Substitutions in a minibinder against a Shouchella phenylacetate-CoA ligase family protein

The site on this Shouchella phenylacetate-CoA ligase family protein poses a mixed chemical problem. A strand edge offers backbone groups for hydrogen bonding, the neighbouring helices expose greasy side chains, and charged residues border both. A binder has to cover the nonpolar surface without leaving polar groups buried and unpaired. All the structures and binding outcomes described here are computed predictions, and none is a measurement.

Target sequence: MGIQPRDIQTISDVTKRPFTTKQDLRHHYPLGLLAVPREKMARIQASSGTSGKPTIVAYTQNDLNHWAVMTARAIVAAGGRKTDFIHNAYGYGLFTGGLGLHRGIEALGASAIPASGGHTARQILLLKDLKPDGICATPSYMINLVENMKNLGIDPASIGLKYGIFGAEPSLLKWNVCSLN

Starting binder, 69 residues: RFRVVFQPPSQKRFARENGIEMTDEDVEEYVDILNDGGSEEDVRRFLKRFKGPTPKTIKNFLKMLEAFR

In the starting model, the binder's strand pairs with the target backbone around Gly164 and Phe166. Its first and fourth helices and its C-terminal tail cover target Pro139, Met142 and Ile143. Each mutant is compared with the incumbent, the best design so far, which is initially this one.

Given N35L, predicted binding drops sharply. Asn35, in the binder's second helix, rests against target Cys178. Leucine trades the polar amide for a hydrocarbon of similar size, and the mutant has no reliable placement on the target. That small original contact does not explain so large a loss.

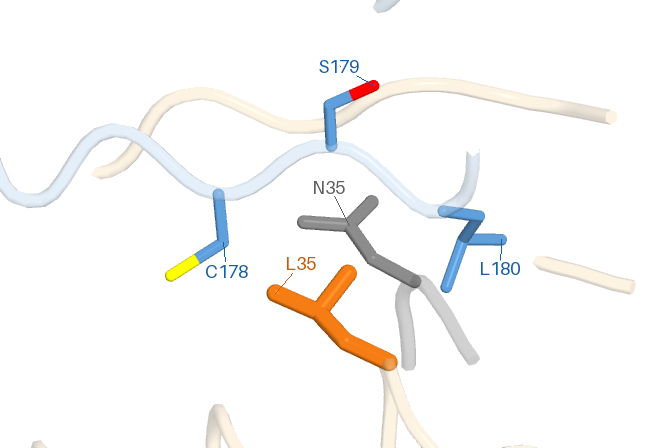
N35L near target Cys178, Ser179 and Leu180, with the old side chain gray, the new one orange and target residues blue. These views use one predicted model apiece and draw its polar contacts as dashes; the text counts only contacts that most of the models share.

When V27K goes into the same helix, predicted affinity falls steeply. Binder Val27 only grazes target Asn176, and with lysine there is no dependable complex to inspect. A long, charged side chain may disturb the binder's own packing, but the contacts leave the cause open.

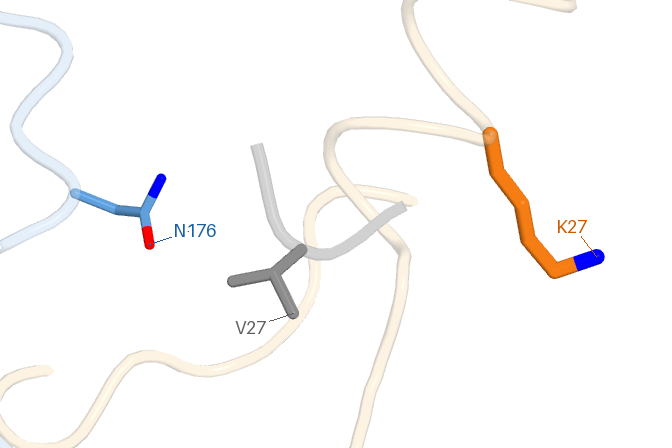
V27K near target Asn176, with the mutant laid onto the earlier design's pose.

After V5I, the binder shows parity with the incumbent in computed affinity. Val5, in the binder's strand, touches target Ala78, Ile165, Trp175 and Val177. Isoleucine exchanges the Val177 contact for Ala77 and keeps the backbone hydrogen bonds to target Gly164 and Phe166. Both side chains are beta-branched and suit a strand, which probably makes them interchangeable. Val5 stays.

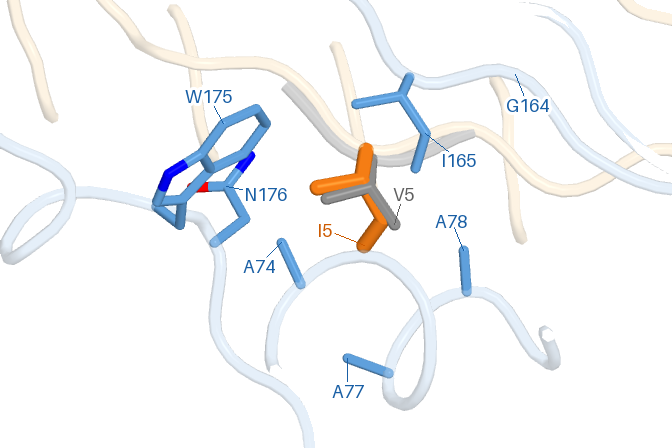
V5I among target Ala77, Ala78, Ile165 and Trp175.

Put simply, F68Y makes the modelled binder stick far less tightly. Phe68, in the binder's tail, lies against target Met142 and Phe166, whereas the tyrosine mutant finds no convincing pose. The only addition is a hydroxyl, which may be costly to bury among nonpolar side chains.

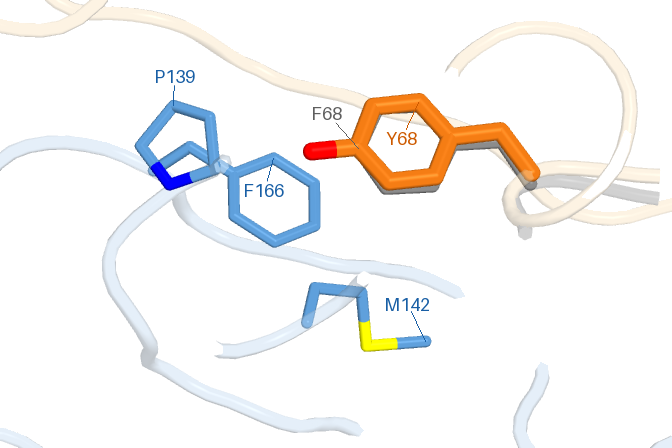
F68Y beside target Pro139, Met142 and Phe166.

F2V seems not to matter for predicted binding. Phe2, just before the binder's strand, spreads across target Leu161 to Gly164 and Phe166, while valine merely brushes target Lys162. Binder Arg3 also loses its backbone bond to Lys162. New contacts elsewhere, including binder Met64 with target Met142, may compensate. The substitution is not kept.

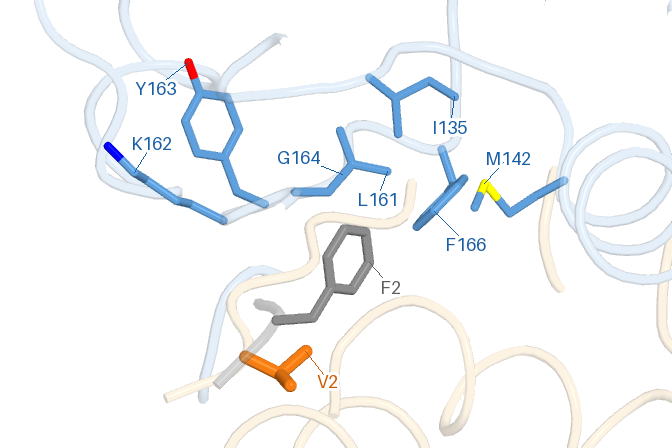
F2V near target Leu161, Lys162, Tyr163, Gly164 and Phe166.

Carrying S10L, the binder is predicted to bind far worse than the incumbent. Ser10, in the binder's first helix, hydrogen bonds to the backbone of target Phe166. Leucine cannot make that bond and needs much more room, and no trustworthy pose emerges. Crowding so close to the target backbone is a plausible cause.

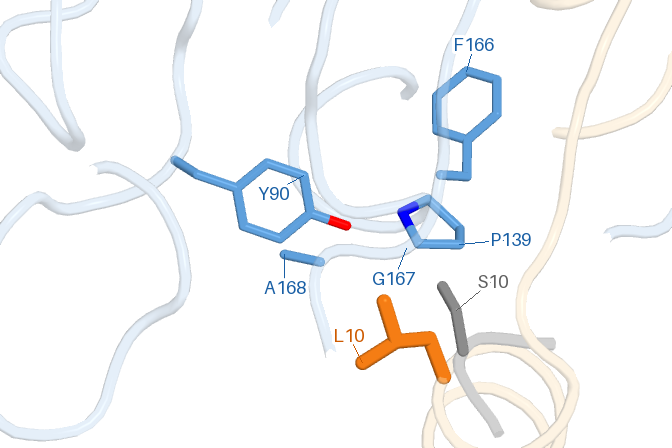
S10L near target Tyr90, Pro139, Phe166, Gly167 and Ala168.

Computed binding rises with P9A. Pro9, early in the binder's first helix, leans on target Leu173, while alanine only skims target Glu169. Binder Val5 and Asn35 also lose touch with target Ile165 and Cys178, respectively, so added contact is not the explanation. Alanine favors helices and frees the backbone from proline's ring, perhaps letting this segment settle better. This mutant becomes the incumbent.

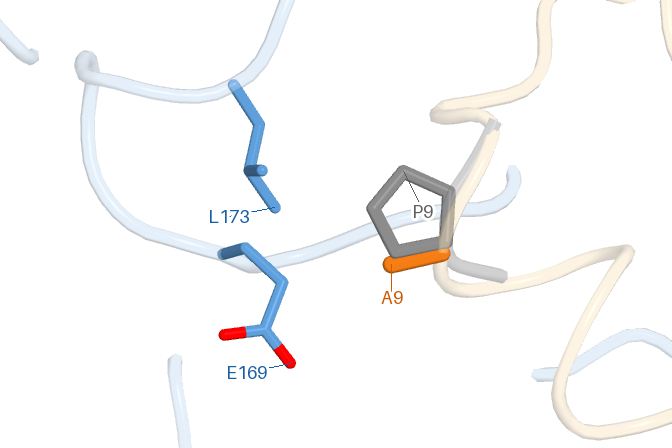
P9A near target Glu169 and Leu173.

When S10A is added, predicted affinity holds. Alanine gives up the binder serine's hydrogen bond and sits lightly against target Pro139, Phe166 and Gly167. The bond therefore looks dispensable, and the trouble with leucine was more likely its bulk. The incumbent keeps Ser10.

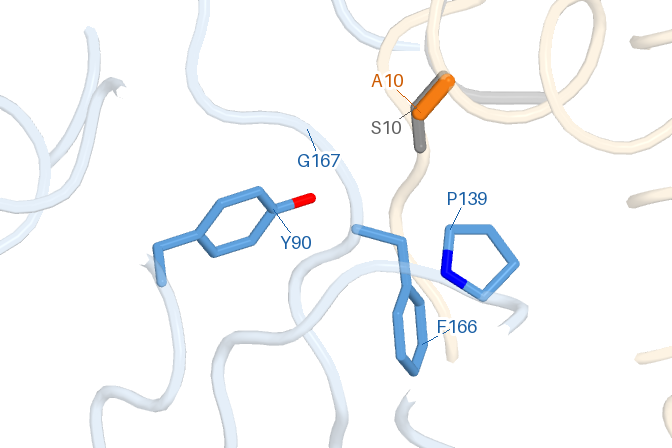
S10A near target Tyr90, Pro139, Phe166 and Gly167.

After F14L, the binder shows a loss in predicted affinity relative to the incumbent. Phe14, in the binder's first helix, covers target Pro139 and Ile143, and leucine reaches both too. Binder Phe2 and Arg3 lose contacts farther away. With the local partners unchanged, one inference is that a broad, flat ring covers this patch better than a smaller branched chain.

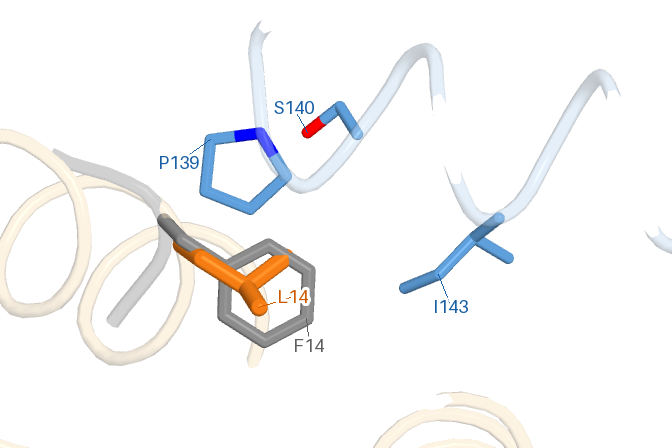
F14L against target Pro139, Ser140 and Ile143.

F68W leaves the modelled binder sticking much as before. Where the tail phenylalanine meets target Met142 and Phe166, tryptophan reaches into a hydrophobic pocket of target Met142, Leu145, Val146, Met149, Pro156, Ile159 and Leu161. Binder Phe2, Arg3 and Ala67 each give up some contact, possibly offsetting this. A larger ring evidently fits, which points to the hydroxyl as tyrosine's problem. Phe68 is retained.

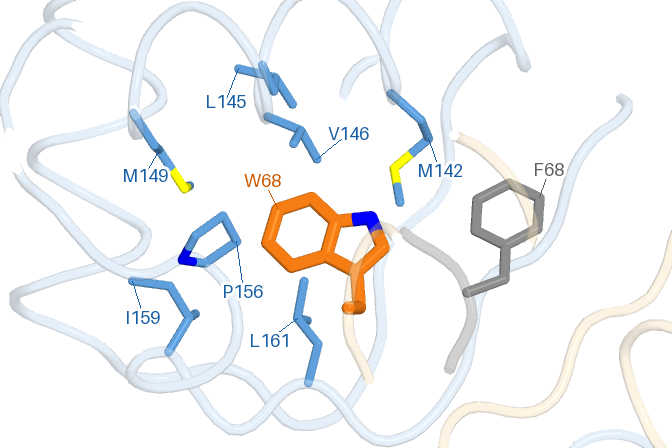
F68W among target Met142, Val146, Met149, Pro156 and Leu161, with the old binder laid onto the new pose.

D32Q appears to make no difference to predicted binding. Asp32, in the binder's second helix, is just within reach of target Cys178, and glutamine makes no lasting contact with the target. The negative charge probably contributes little at this fringe, and the incumbent stands.

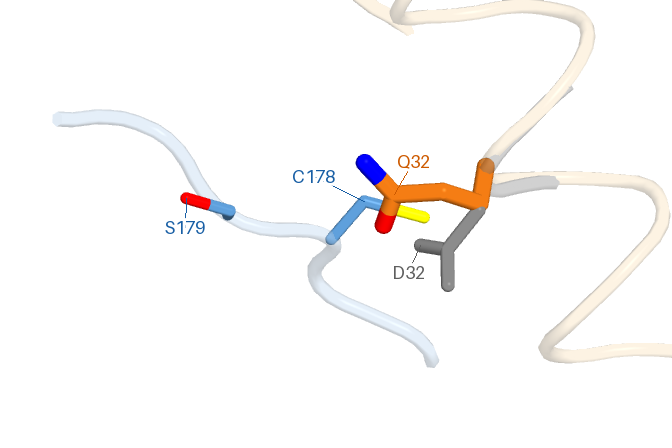
D32Q near target Cys178 and Ser179.

Carrying V4F, the binder is predicted to bind far better than the incumbent. In the binder's strand, both valine and phenylalanine at position 4 contact target Phe166, but the ring offers a broader, aromatic surface. The surroundings shift too. Binder Val5 regains target Ile165, binder Met64 and Ala67 meet target Met142, and binder Phe68 leaves target Phe166. The new ring may fill the space between strand and tail, consolidating the hydrophobic interface. This mutant, which also carries P9A, is the new incumbent.

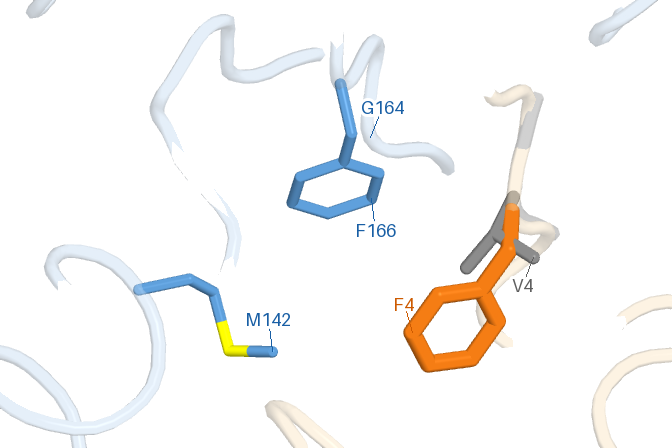
V4F near target Met142, Gly164 and Phe166.

With K63L, predicted binding drops. Lys63, in the binder's fourth helix, lies along target Ile143 and Glu147. Leucine keeps Ile143 and swaps Glu147 for target Val146. Binder Lys59 forms a salt bridge to Glu147, while binder Phe2 loses several contacts. Lysine may suit this boundary better because it offers hydrocarbon to the isoleucine and a positive tip near the acid. Lys63 stays.

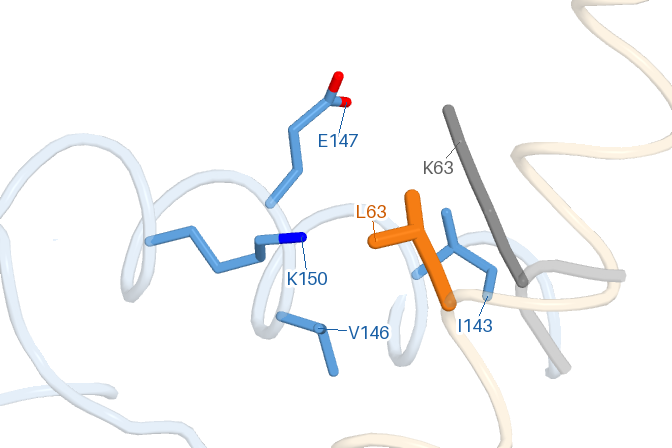
K63L near target Ile143, Val146, Glu147 and Lys150.

When E28Y goes into the binder's second helix, computed affinity holds. Binder Glu28 forms a salt bridge with target Lys174 in the starting design, but in the incumbent it only grazes target Asn176. Tyrosine finds no stable partner on the target, so the ring apparently has nothing to cover. It is not adopted.

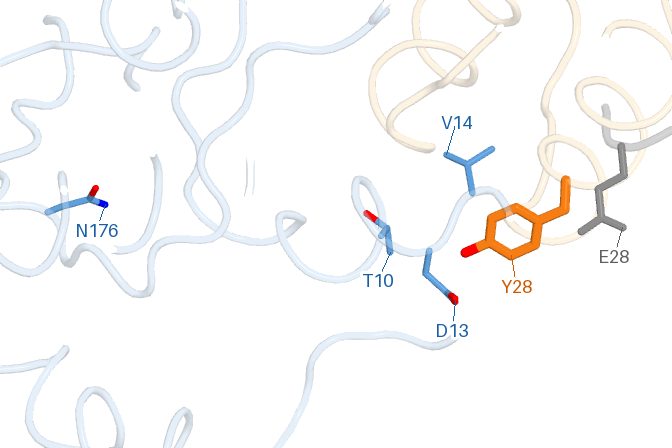
E28Y near target Thr10, Asp13, Val14 and Asn176.

After R1P, predicted affinity is on a par with the incumbent's. Arginine and proline alike make only glancing contact with target Lys162 from the binder's N-terminus. Neither charge nor backbone flexibility seems important so far out, and Arg1 remains.

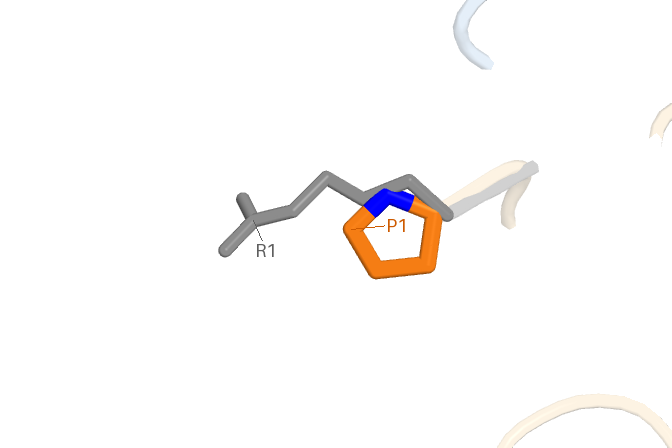
R1P, with no target residue close enough to be drawn.

F68I makes the modelled binder stick less tightly. In the present incumbent, the tail's Phe68 occupies the pocket formed by target Ile135, Met142, Val146, Met149, Pro156 and Leu161. Isoleucine holds no consistent contact with the target, and binder Ala67 loses target Met142. Being hydrophobic is apparently not enough, since the position seems to need the reach of a largely nonpolar aromatic ring. Phe68 stays.

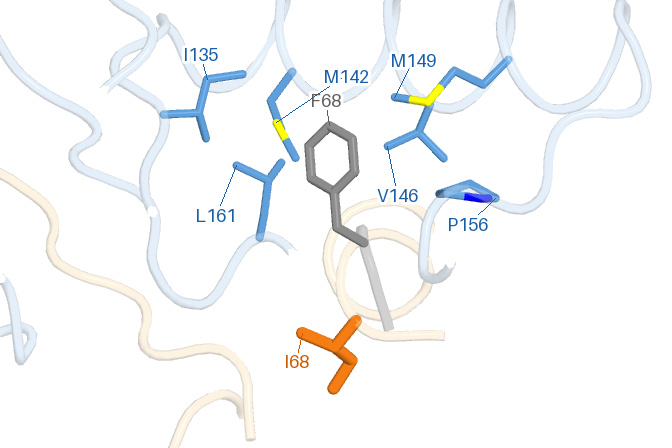
F68I near target Ile135, Met142, Val146, Met149, Pro156 and Leu161.

V31N seems to have little bearing on predicted binding. Val31, in the binder's second helix, brushes target Asn176, and asparagine makes no persistent contact. Binder Phe6 loses its backbone hydrogen bond to Asn176 without an evident penalty, suggesting that this edge bears little load. The incumbent is unchanged.

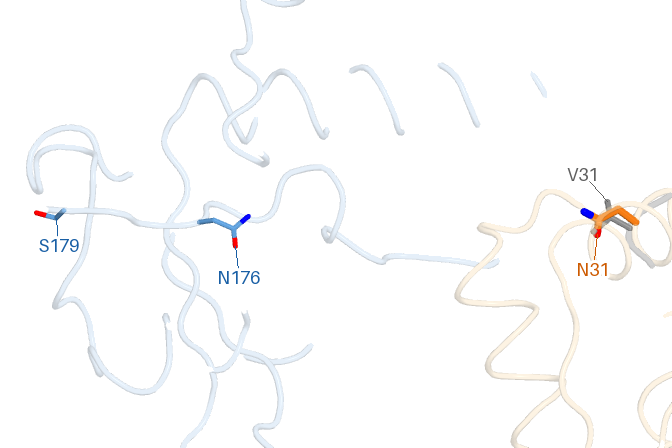
V31N near target Asn176 and Ser179.

Carrying S10Y, the binder is expected to bind far worse than the incumbent. Tyrosine in the binder's first helix replaces the serine's hydrogen bond to target Phe166 with contacts to target Tyr90, Gly167, Ala168 and Glu169. Binder Arg3 and Ala67 lose target Leu180 and Met142, respectively. Taken with leucine and alanine, this suggests a tight space where a bulky residue strains the interface despite touching more of the target. Ser10 stays.

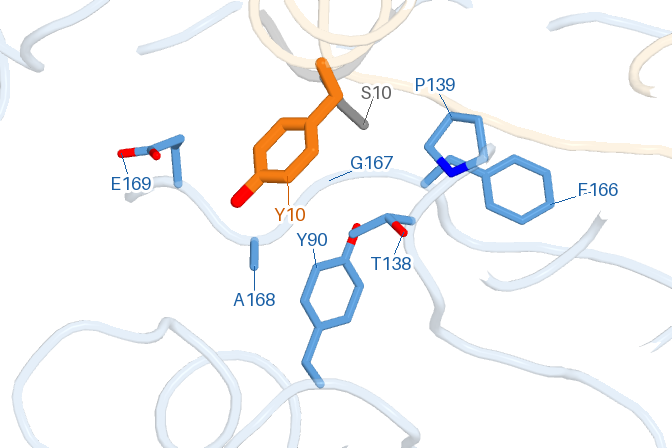
S10Y among target Tyr90, Phe166, Gly167, Ala168 and Glu169.

The best design overall carries P9A and V4F. Its modelled interface is confident, and its predicted binding is far better than that of the starting binder.

Final sequence: RFRFVFQPASQKRFARENGIEMTDEDVEEYVDILNDGGSEEDVRRFLKRFKGPTPKTIKNFLKMLEAFR

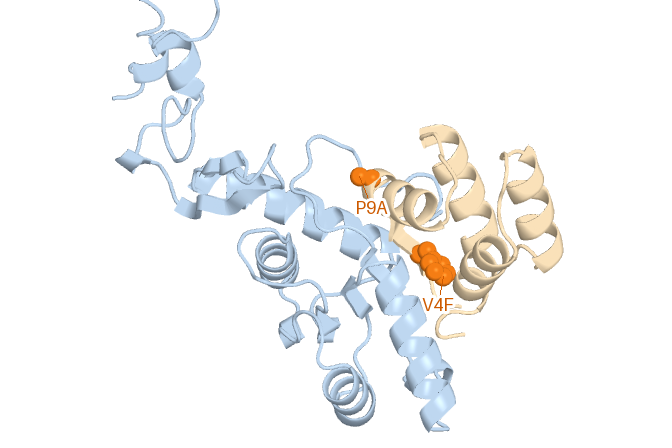
The whole final complex, with the target pale blue, the binder pale orange and the side chains that differ from the start as orange spheres.

The predictions favor a binder that pairs a strand with target Gly164 and Phe166 through the backbone of residues 3, 5 and 7, then covers the adjoining hydrophobic surface with aromatic rings. Phenylalanine is preferred at binder position 4, against target Phe166, and at 14, over target Pro139 and Ile143. Position 68 takes phenylalanine or tryptophan for the pocket around target Met142, Val146 and Leu161. Valine or isoleucine serves at 5, alanine is preferred to proline at 9, position 10 needs a small residue such as serine or alanine, and lysine suits 63, beside target Glu147.

The predictions argue against bulk at binder position 10, leucine at 14 or 63, and tyrosine or isoleucine at 68. Positions 1, 2, 28, 31 and 32 tolerate the substitutions tried, but slight contact is no guarantee of freedom: lysine at 27 and leucine at 35 are both best avoided.